Scientist: The surface our antibody Fv covers is a patch of strands and loops on a DUF2171 domain-containing protein from Pseudomonadota.

The target is: MVDKSEIKEHAEVVDNNGNIVGVVDHLEGDHEIKLAKNAPESGGQHHLIPISWVDRIEENQVVLSKSISEVEQNWKAI

The starting binder is: VH: QVQLQQSGAELMKPGASVKISCKATGYTSKSNGFEWVKQRPGHGLEWIGEIFAVNGRSHYNEKFKGKATFTADKSSNTAYMQLSSLTSEDSAVYYCARVWDIATGAYDYWGQGTSVTVSS VL: DIKMTQSPSSMYASLGERVTITCKASQDVLNDLNWFQQKPGKSPKTLIYRADNLEDGVPSRFSGSGSGQDYSLTISSLEYEDMGIYYCLQAYGATDTFGSGTKLEIK

Predicted starting complex, target first:
């Protein structure tokens, strides 16, 4: 598991195949990442995803261990 | 430097349609959308909606569904808003804006505005 | 839609005076609250984003505060160039909504 301090605002978030999921708005509490509402993939809403879904950090990208379809089925809109 | 250039003022008759353009120039993130905002004297600012040129997705304020239609041209980085079935209620200044830093949600760049006047 | 109630609708203040403008949201907007300034004949300009963050190039006499449903914009010492209309905007909900505006005039 990556440390939450490695997850930066503005970082692009991608799935396990490099598909764009969204952009980090900020960390919400100790365990969640809030994804920006104004990203083209966001459907006009903020979403929360668990930090536990992060596989690795690469060059300011947050790489998830899940596919984009798994993410979209399980993320929480806010 | 990012700039948003809107098309010029429009004088329209009731029942007509008008199409307003907003061209972005300068450095532009591919994740940024175009926001559309209406301003009538004495009525403040209203968000109409947004469009993302990168994938063509649009989100509308429910109040403006059926009134406003967004399109975009990715190659020219230009967004368009069409207003249909114009009435005097549509007389306003219309702004395009961009959220530059999408992590903040701030409208960092604004166009100069397009005045639409619907005559009787 | 999240309703924004902005107060006051207009005000007069003297140069050097501390000015405070408030916005109340109809629900918690979790600090997704921005402040804009619009001078006559000009496009709006962002002053504050996410409740209390000063936009680059905005004078430090501007500050934002608040949380939950209640937010304020403060000008610590009013200057002549600060005349204009001030708006809040919540960006928490799917539909962005603006406050009704506060016209600030210098007496």
């Amino acid at each position: 598991m990556v440390d939450k301090s490695e997850i930066k605002e503005h970082a692009e978030v991608v799935d396990n195949n490099g598909n764009i999921v969204g952009v980090v708005d900020h960390l919400e509490g100790d365990h969640e990442i809030k994804l920006a509402k104004n990203a083209p993939e966001s459907g006009g809403q903020h979403h929360l995803i668990p930090i536990s879904w992060v596989d690795r950090i690469e060059e300011n990208q947050v790489v998830l261990s899940k596919s984009i379809s798994e993410v979209e089925q399980n993320w929480k809109a806010i | 430097q990012v700039q948003l250039q809107q098309s010029g003022a429009e004088l329209m008759k009731p029942g007509a349609s008008v199409k307003i353009s907003c061209k972005a120039t300068g450095y532009t993130s591919k994740s940024n959308g175009f926001e559309w905002v209406k301003q009538r004297p004495g009525h403040g600012l209203e968000w109409i909606g947004e469009i993302f040129a990168v994938n063509g997705r649009s989100h509308y304020n429910e109040k403006f569904k059926g009134k406003a239609t967004f399109t975009a041209d990715k190659s020219s980085n230009t967004a368009y808003m069409q207003l249909s079935s114009l009435t005097s209620e549509d007389s306003a200044v219309y702004y395009c804006a961009r959220v530059w830093d999408i992590a903040t949600g701030a409208y960092d760049y604004w166009g100069q505005g397009t005045s639409v006047t619907v005559s009787s | 839609d999240i309703k924004m109630t902005q107060s006051p609708s207009s005000m007069y203040a003297s140069l050097g005076e501390r000015v405070t403008i408030t916005c109340k949201a109809s629900q918690d907007v979790l600090n997704d609250l921005n402040w804009f300034q619009q001078k006559p004949g000009k496009s709006p300009k962002t002053l504050i984003y996410r409740a209390d963050n000063l936009e680059d190039g905005v004078p430090s006499r501007f500050s934002g505060s608040g949380s939950g449903q209640d937010y304020s914009l403060t000008i610590s010492s009013l200057e002549y160039e600060d005349m204009g209309i001030y708006y809040c905007l919540q960006a928490y909900g799917a539909t962005d909504t603006f406050g009704s505006g506060t016209k600030l005039e210098i007496k």

How should I read the designs?

Colleague: Structures and binding outcomes alike are computed here, not measured. Numbering runs sequentially along each chain, with no antibody scheme. Binder residues are marked heavy or light, and the rest are the target's. Each design builds on the incumbent, the best so far.

Scientist: Heavy S31, in CDR-H1, only grazes target P40. Is heavy S31R worth making?

Colleague: Probably, yes. A gain in binding is predicted, so it becomes the incumbent. Arginine rests against P40 and forms a salt bridge with E41, while the light Y92 backbone gains a hydrogen bond to H46. Length and positive charge likely let it exploit an acid that serine cannot reach.

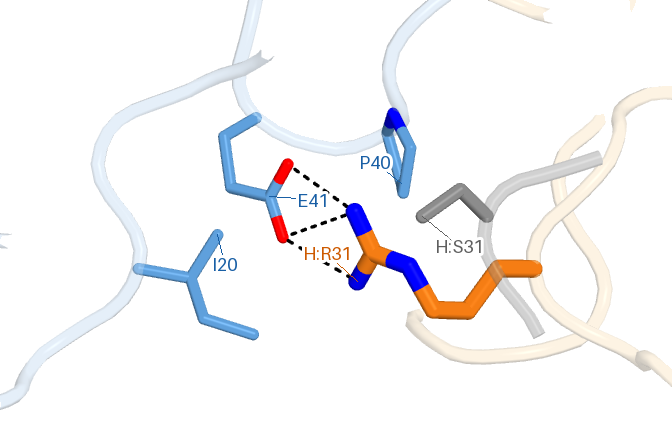
Heavy S31R beside target I20, P40 and E41, with the old side chain gray, the new one orange and target residues blue. These views use one predicted model apiece and draw its polar contacts as dashes; the discussion ignores those that don't recur across predictions.

Scientist: Light Y92, in CDR-L3, has that backbone bond to H46. How does light Y92L stack up against the incumbent?

Colleague: Ahead in predicted binding, and it carries forward. Leucine gives up the bond but settles against I78. Light D32 and the light A91 backbone now hydrogen-bond to H46, and heavy V99 meets N38. A smaller hydrophobic side chain may simply fit this corner better.

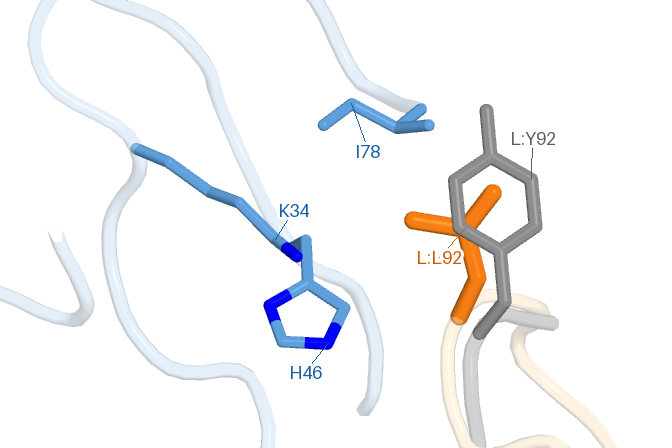
Light Y92L with target K34, H46 and I78.

Scientist: Heavy E50, in CDR-H2, hydrogen-bonds to N38. Should I consider heavy E50N a downgrade?

Colleague: No, it is predicted to be a lateral move, and the incumbent stays. Asparagine finds no lasting contact, while heavy I102 gains packing against N38. The lost bond seems dispensable, or compensated.

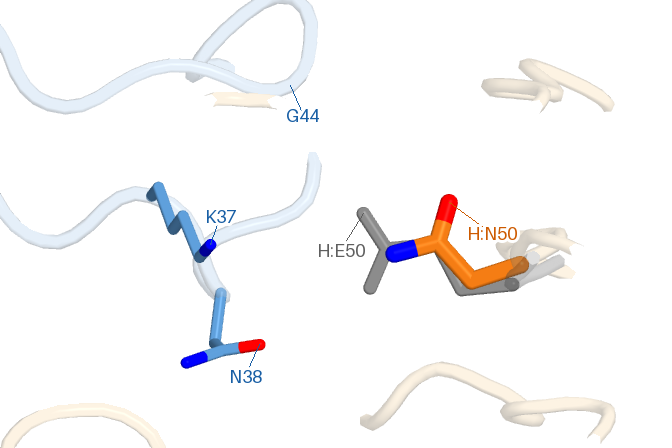
Heavy E50N with target K37, N38 and G44.

Scientist: Heavy F52, also in CDR-H2, lies across N38, A39 and P40. Does heavy F52H make the binder less sticky?

Colleague: Yes, less sticky in the prediction. Histidine still covers A39 and P40, but trades packing against N38 for a hydrogen bond to its backbone. That probably fails to repay the loss of a larger nonpolar ring.

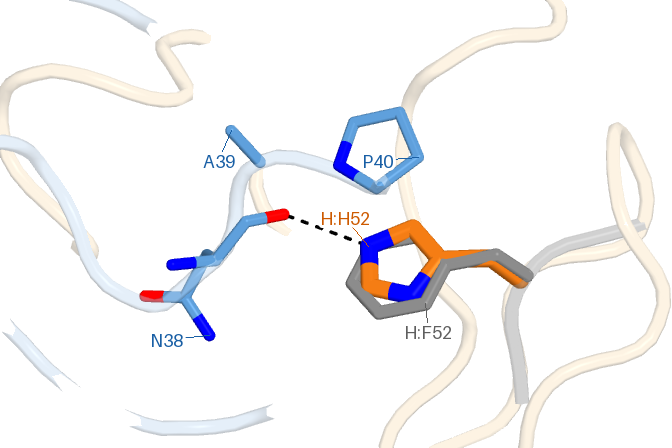
Heavy F52H with target N38, A39 and P40.

Scientist: Heavy R31 touches P40 and pairs with E41. Does heavy R31N favour or disfavour binding?

Colleague: It is predicted to disfavour it. Asparagine merely brushes P40 and the salt bridge goes, though heavy I102 picks up N38. Like serine, it is short and neutral, which supports the case for a long, positive side chain.

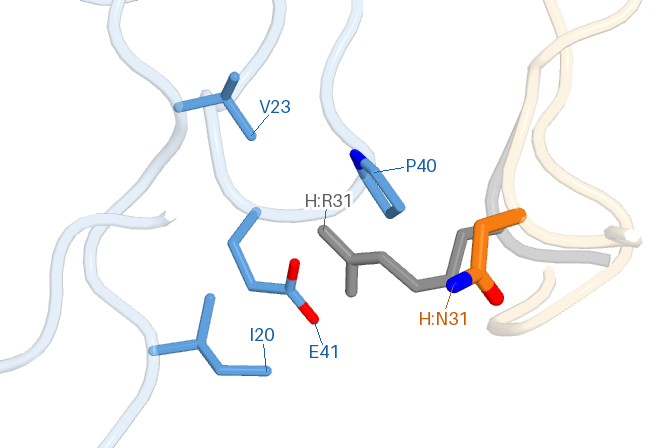
Heavy R31N with target I20, V23, P40 and E41.

Scientist: Heavy V54 in CDR-H2 leans on P40, and heavy G105 in CDR-H3 skims N38. Could heavy V54T + heavy G105K cost some grip?

Colleague: Yes, the modelled grip loosens greatly. Threonine hardly reaches P40, and lysine presses against N38 and the similarly charged K37. Heavy E50 and heavy V99 lose N38, and light R50 loses its bond to the D25 backbone. Crowding and repulsion are plausible causes, but neither swap is isolated.

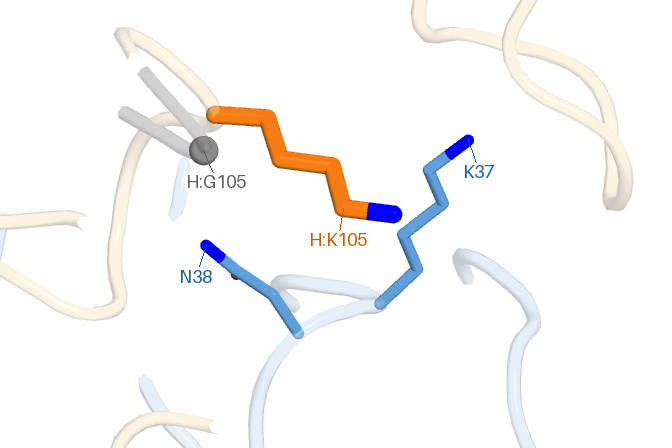
Heavy G105K with target K37 and N38.

Scientist: Heavy R57 in CDR-H2 grazes P40 and E41, while heavy D101 in CDR-H3 lies against H10 and hydrogen-bonds to it. Is heavy R57Y + heavy D101N worthwhile?

Colleague: Probably not; binding is predicted to fall. Tyrosine meets G43 and bonds to its backbone, but heavy H59 loses G43 and G44, perhaps displaced by the ring. Asparagine nearly leaves H10, and light R50 loses its D25 backbone bond. New packing, of heavy I102 on N38 and heavy A103 on D25, apparently falls short. Either swap could be responsible.

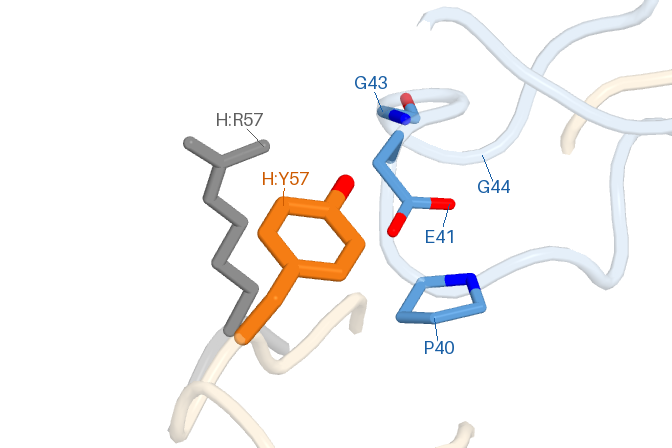
Heavy R57Y with target P40, E41, G43 and G44.

Scientist: Light D32 in CDR-L1 pairs with K34 and bonds to H46, but sits near the like-charged D25. The light A91 backbone, in CDR-L3, bonds to K37 and H46. How does light D32R + light A91G compare with the incumbent?

Colleague: Far behind in predicted binding. Arginine forms a salt bridge with D25, but the K34 pairing and both H46 bonds vanish, and light L92 leaves I78. Glycine keeps the K37 bond. The charge reversal may disrupt more than it repairs, or glycine may loosen the loop.

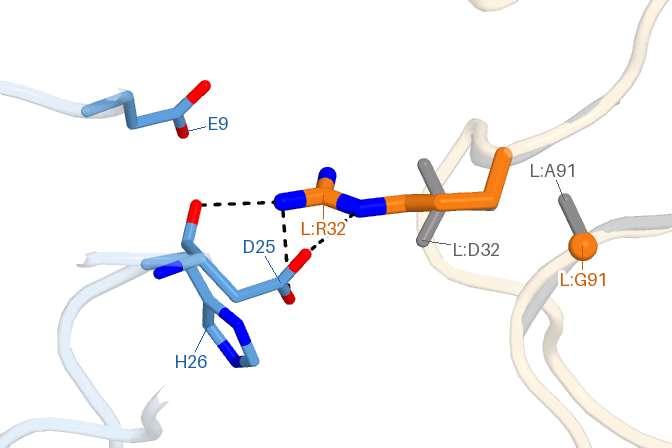
Light D32R + light A91G with target E9, D25 and H26, the old binder laid onto the new pose.

Scientist: Heavy H59, in CDR-H2, rests on G43 and G44. Would heavy H59L be a downgrade?

Colleague: Yes, a large predicted downgrade. Leucine retains only G44. A flat, polar ring may suit the exposed backbone of glycines better, though that small contact change hardly explains so large a drop.

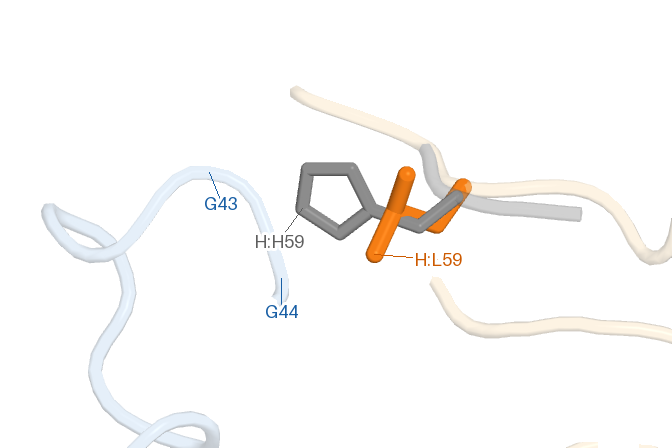
Heavy H59L with target G43 and G44.

Scientist: Back to heavy F52, spanning N38, A39 and P40. Is the binder less sticky with heavy F52I?

Colleague: Yes, it is expected to be much less sticky. Isoleucine reaches only P40. Taken with histidine, this suggests the site wants a broad, nonpolar ring, and hydrophobicity alone is insufficient.

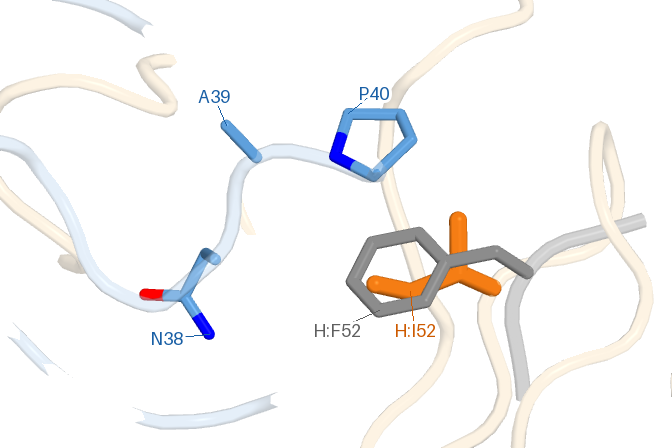
Heavy F52I with target N38, A39 and P40.

Scientist: Heavy D101 touches and bonds to H10, and the light A91 backbone bonds to K37 and H46. Does heavy D101E + light A91N favour or disfavour binding?

Colleague: It favours predicted binding, and both swaps join the incumbent. Glutamate keeps the H10 contacts, and asparagine keeps the backbone bond to K37. H46 now bonds to the light L92 backbone in place of light positions 32 and 91. That rearrangement might help, but neither swap can take the credit alone.

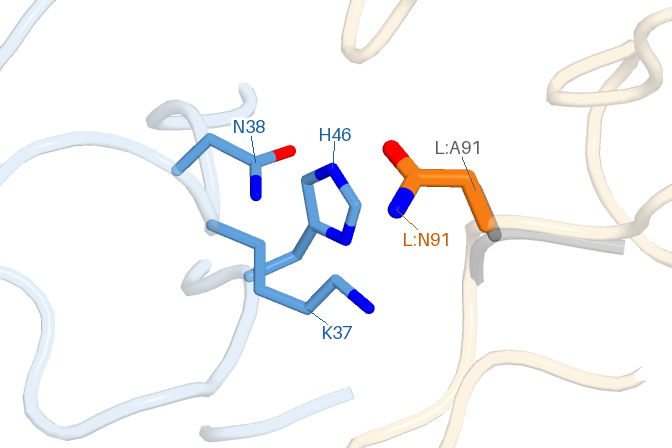
Light A91N with target K37, N38 and H46.

Scientist: Heavy S58, in CDR-H2, has no persistent target contact. Could heavy S58A weaken the grip?

Colleague: No, the computed grip stays about as before, and serine is kept. Alanine also stays clear of the target, which likely explains the indifference.

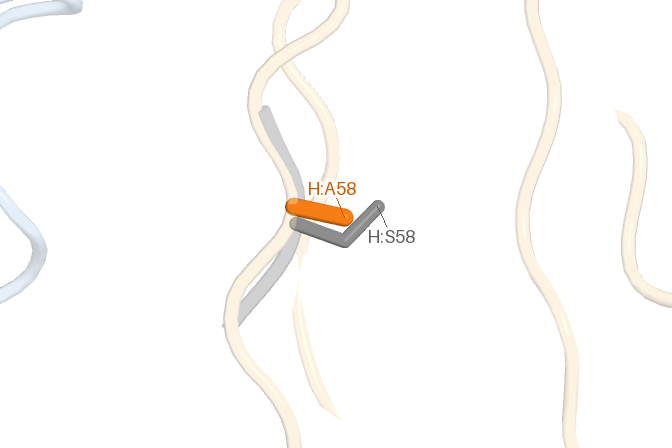
Heavy S58A, with no target residue close enough to draw.

Scientist: Heavy R57 brushes P40 and E41, and light D96 in CDR-L3 forms a salt bridge with K37. Is heavy R57V + light D96M worth it?

Colleague: Probably not; binding is predicted to fall steeply. Valine is out of contact, and methionine only skims K37 and N38. Heavy E101 loses its H10 bond, light N91 bonds to K37 by side chain instead of backbone, and heavy R31 reaches I20. The H46 bond passes from light L92 to light D32. Leaving K37 without its acidic partner is the likeliest cost, though the swaps come together.

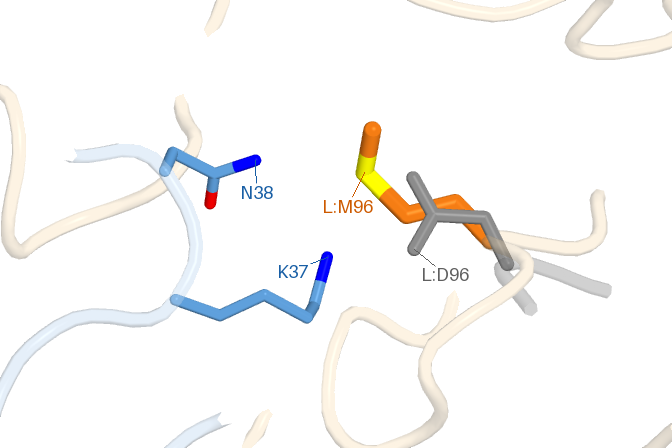
Light D96M with target K37 and N38.

Scientist: Light N91 holds K37 through its backbone, and light D96 through charge. Where does light N91D + light D96G stand against the incumbent?

Colleague: Behind it, by prediction. The new aspartate takes over the K37 salt bridge and makes backbone bonds to K37 and H46, while glycine scarcely meets K37. Heavy E50 loses N38, and light D32 replaces light L92 in bonding to H46. Relocating the acid apparently does not reproduce the original fit.

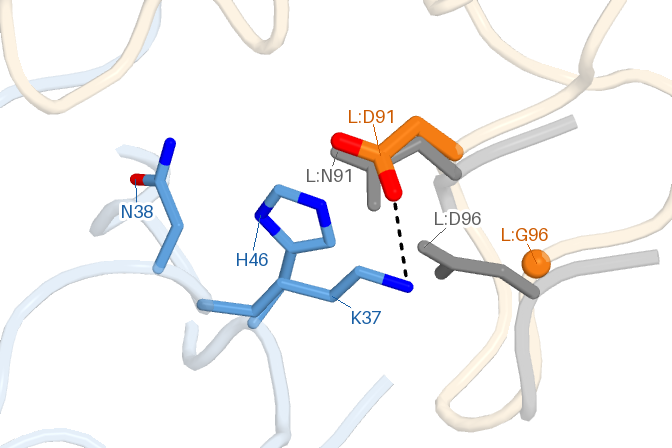
Light N91D + light D96G with target K37, N38 and H46.

Scientist: Heavy K30, in CDR-H1, makes no regular contact with the target. Is heavy K30A a step down?

Colleague: No, a predicted sideways step, so the incumbent stands. Alanine makes none either, suggesting this charge contributes little at the interface.

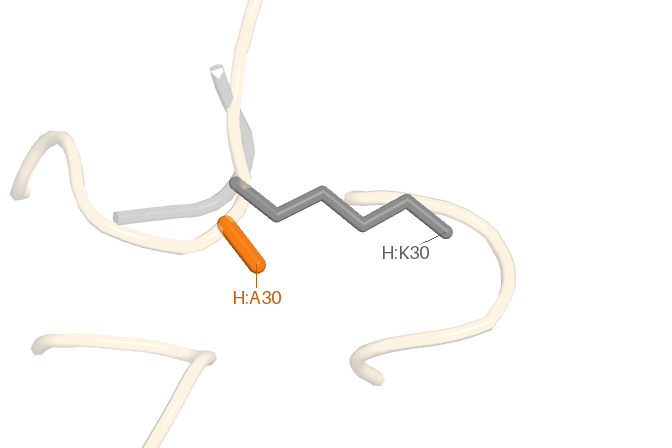
Heavy K30A, with no target residue near enough to show.

Scientist: Light L92 nestles against H46 and I78, with a backbone bond to H46. Does light L92D reduce stickiness?

Colleague: Yes, predicted stickiness drops sharply. Aspartate gains a salt bridge with K34 but surrenders all those contacts, and heavy E101 stops packing against H10. A new charge pair seems a poor substitute for leucine's hydrophobic fit.

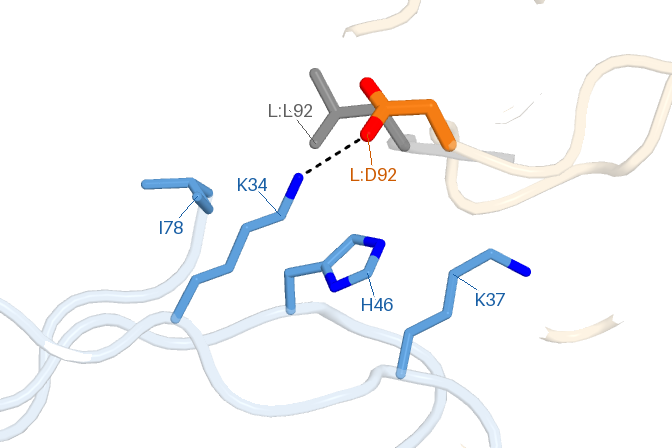
Light L92D with target K34, K37, H46 and I78.

Scientist: Light N91 has its backbone bond to K37. Does light N91D alone favour or disfavour binding?

Colleague: It disfavours computed binding. The aspartate backbone bonds to K37 and H46, and light D32 gains an H46 bond as light L92 loses one. No salt bridge forms, so an extra acid near light D96 may be an unrewarded burden. This swap could also account for some of the loss alongside light D96G.

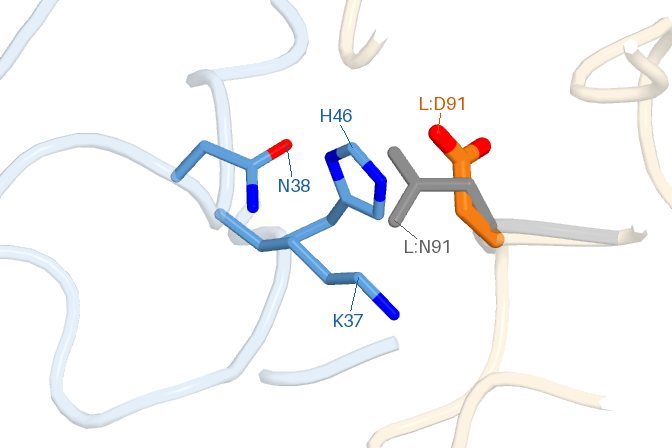
Light N91D with target K37, N38 and H46.

Scientist: Heavy E101 lies against H10 and hydrogen-bonds to it. Could heavy E101L cost some grip?

Colleague: No, the expected grip is about the same, and glutamate stays. Leucine only grazes H10, so those contacts appear dispensable. That hints that light A91N matters more in their shared gain, without proving it.

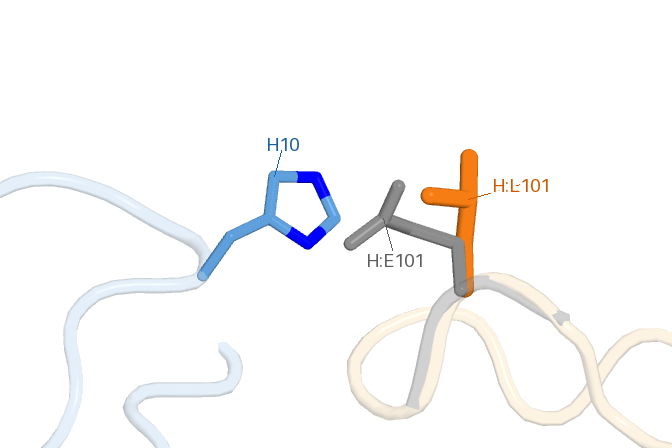
Heavy E101L with target H10.

Scientist: Which design comes out best overall?

Colleague: The one carrying heavy S31R + heavy D101E + light A91N + light Y92L. Its predicted binding is far better than the start's, with moderate confidence in the modelled interface.

Its sequence is: VH: QVQLQQSGAELMKPGASVKISCKATGYTSKRNGFEWVKQRPGHGLEWIGEIFAVNGRSHYNEKFKGKATFTADKSSNTAYMQLSSLTSEDSAVYYCARVWEIATGAYDYWGQGTSVTVSS VL: DIKMTQSPSSMYASLGERVTITCKASQDVLNDLNWFQQKPGKSPKTLIYRADNLEDGVPSRFSGSGSGQDYSLTISSLEYEDMGIYYCLQNLGATDTFGSGTKLEIK

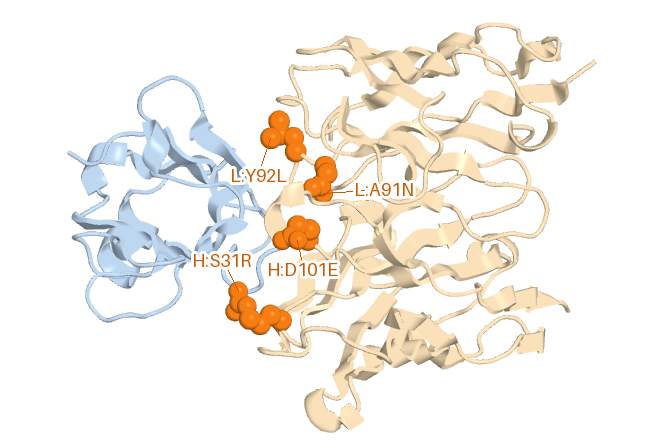
The whole final complex, target pale blue and binder pale orange, with side chains that differ from the start as orange spheres.

Scientist: So what does this target want from a binder?

Colleague: The predictions favour a close fit around the loop from K37 to H46. On the heavy chain, that means a long, positive side chain at 31 for E41, phenylalanine at 52 across N38 to P40, and histidine at 59 over G43 and G44. On the light chain, they favour leucine at 92 against H46 and I78, and neutral asparagine over aspartate at 91. Acids at light 32 and 96, facing K34 and K37, also look worth keeping, though that evidence comes from paired swaps. Heavy 30, 50, 58 and 101 tolerate the single swaps tried.

The predictions argue against replacing the rings at heavy 52 and 59 with branched side chains, adding acids at light 91 or 92, and, less certainly, putting a bulky positive residue at heavy 105 beside K37. A new salt bridge or hydrogen bond tends not to improve predicted binding here when it costs existing packing.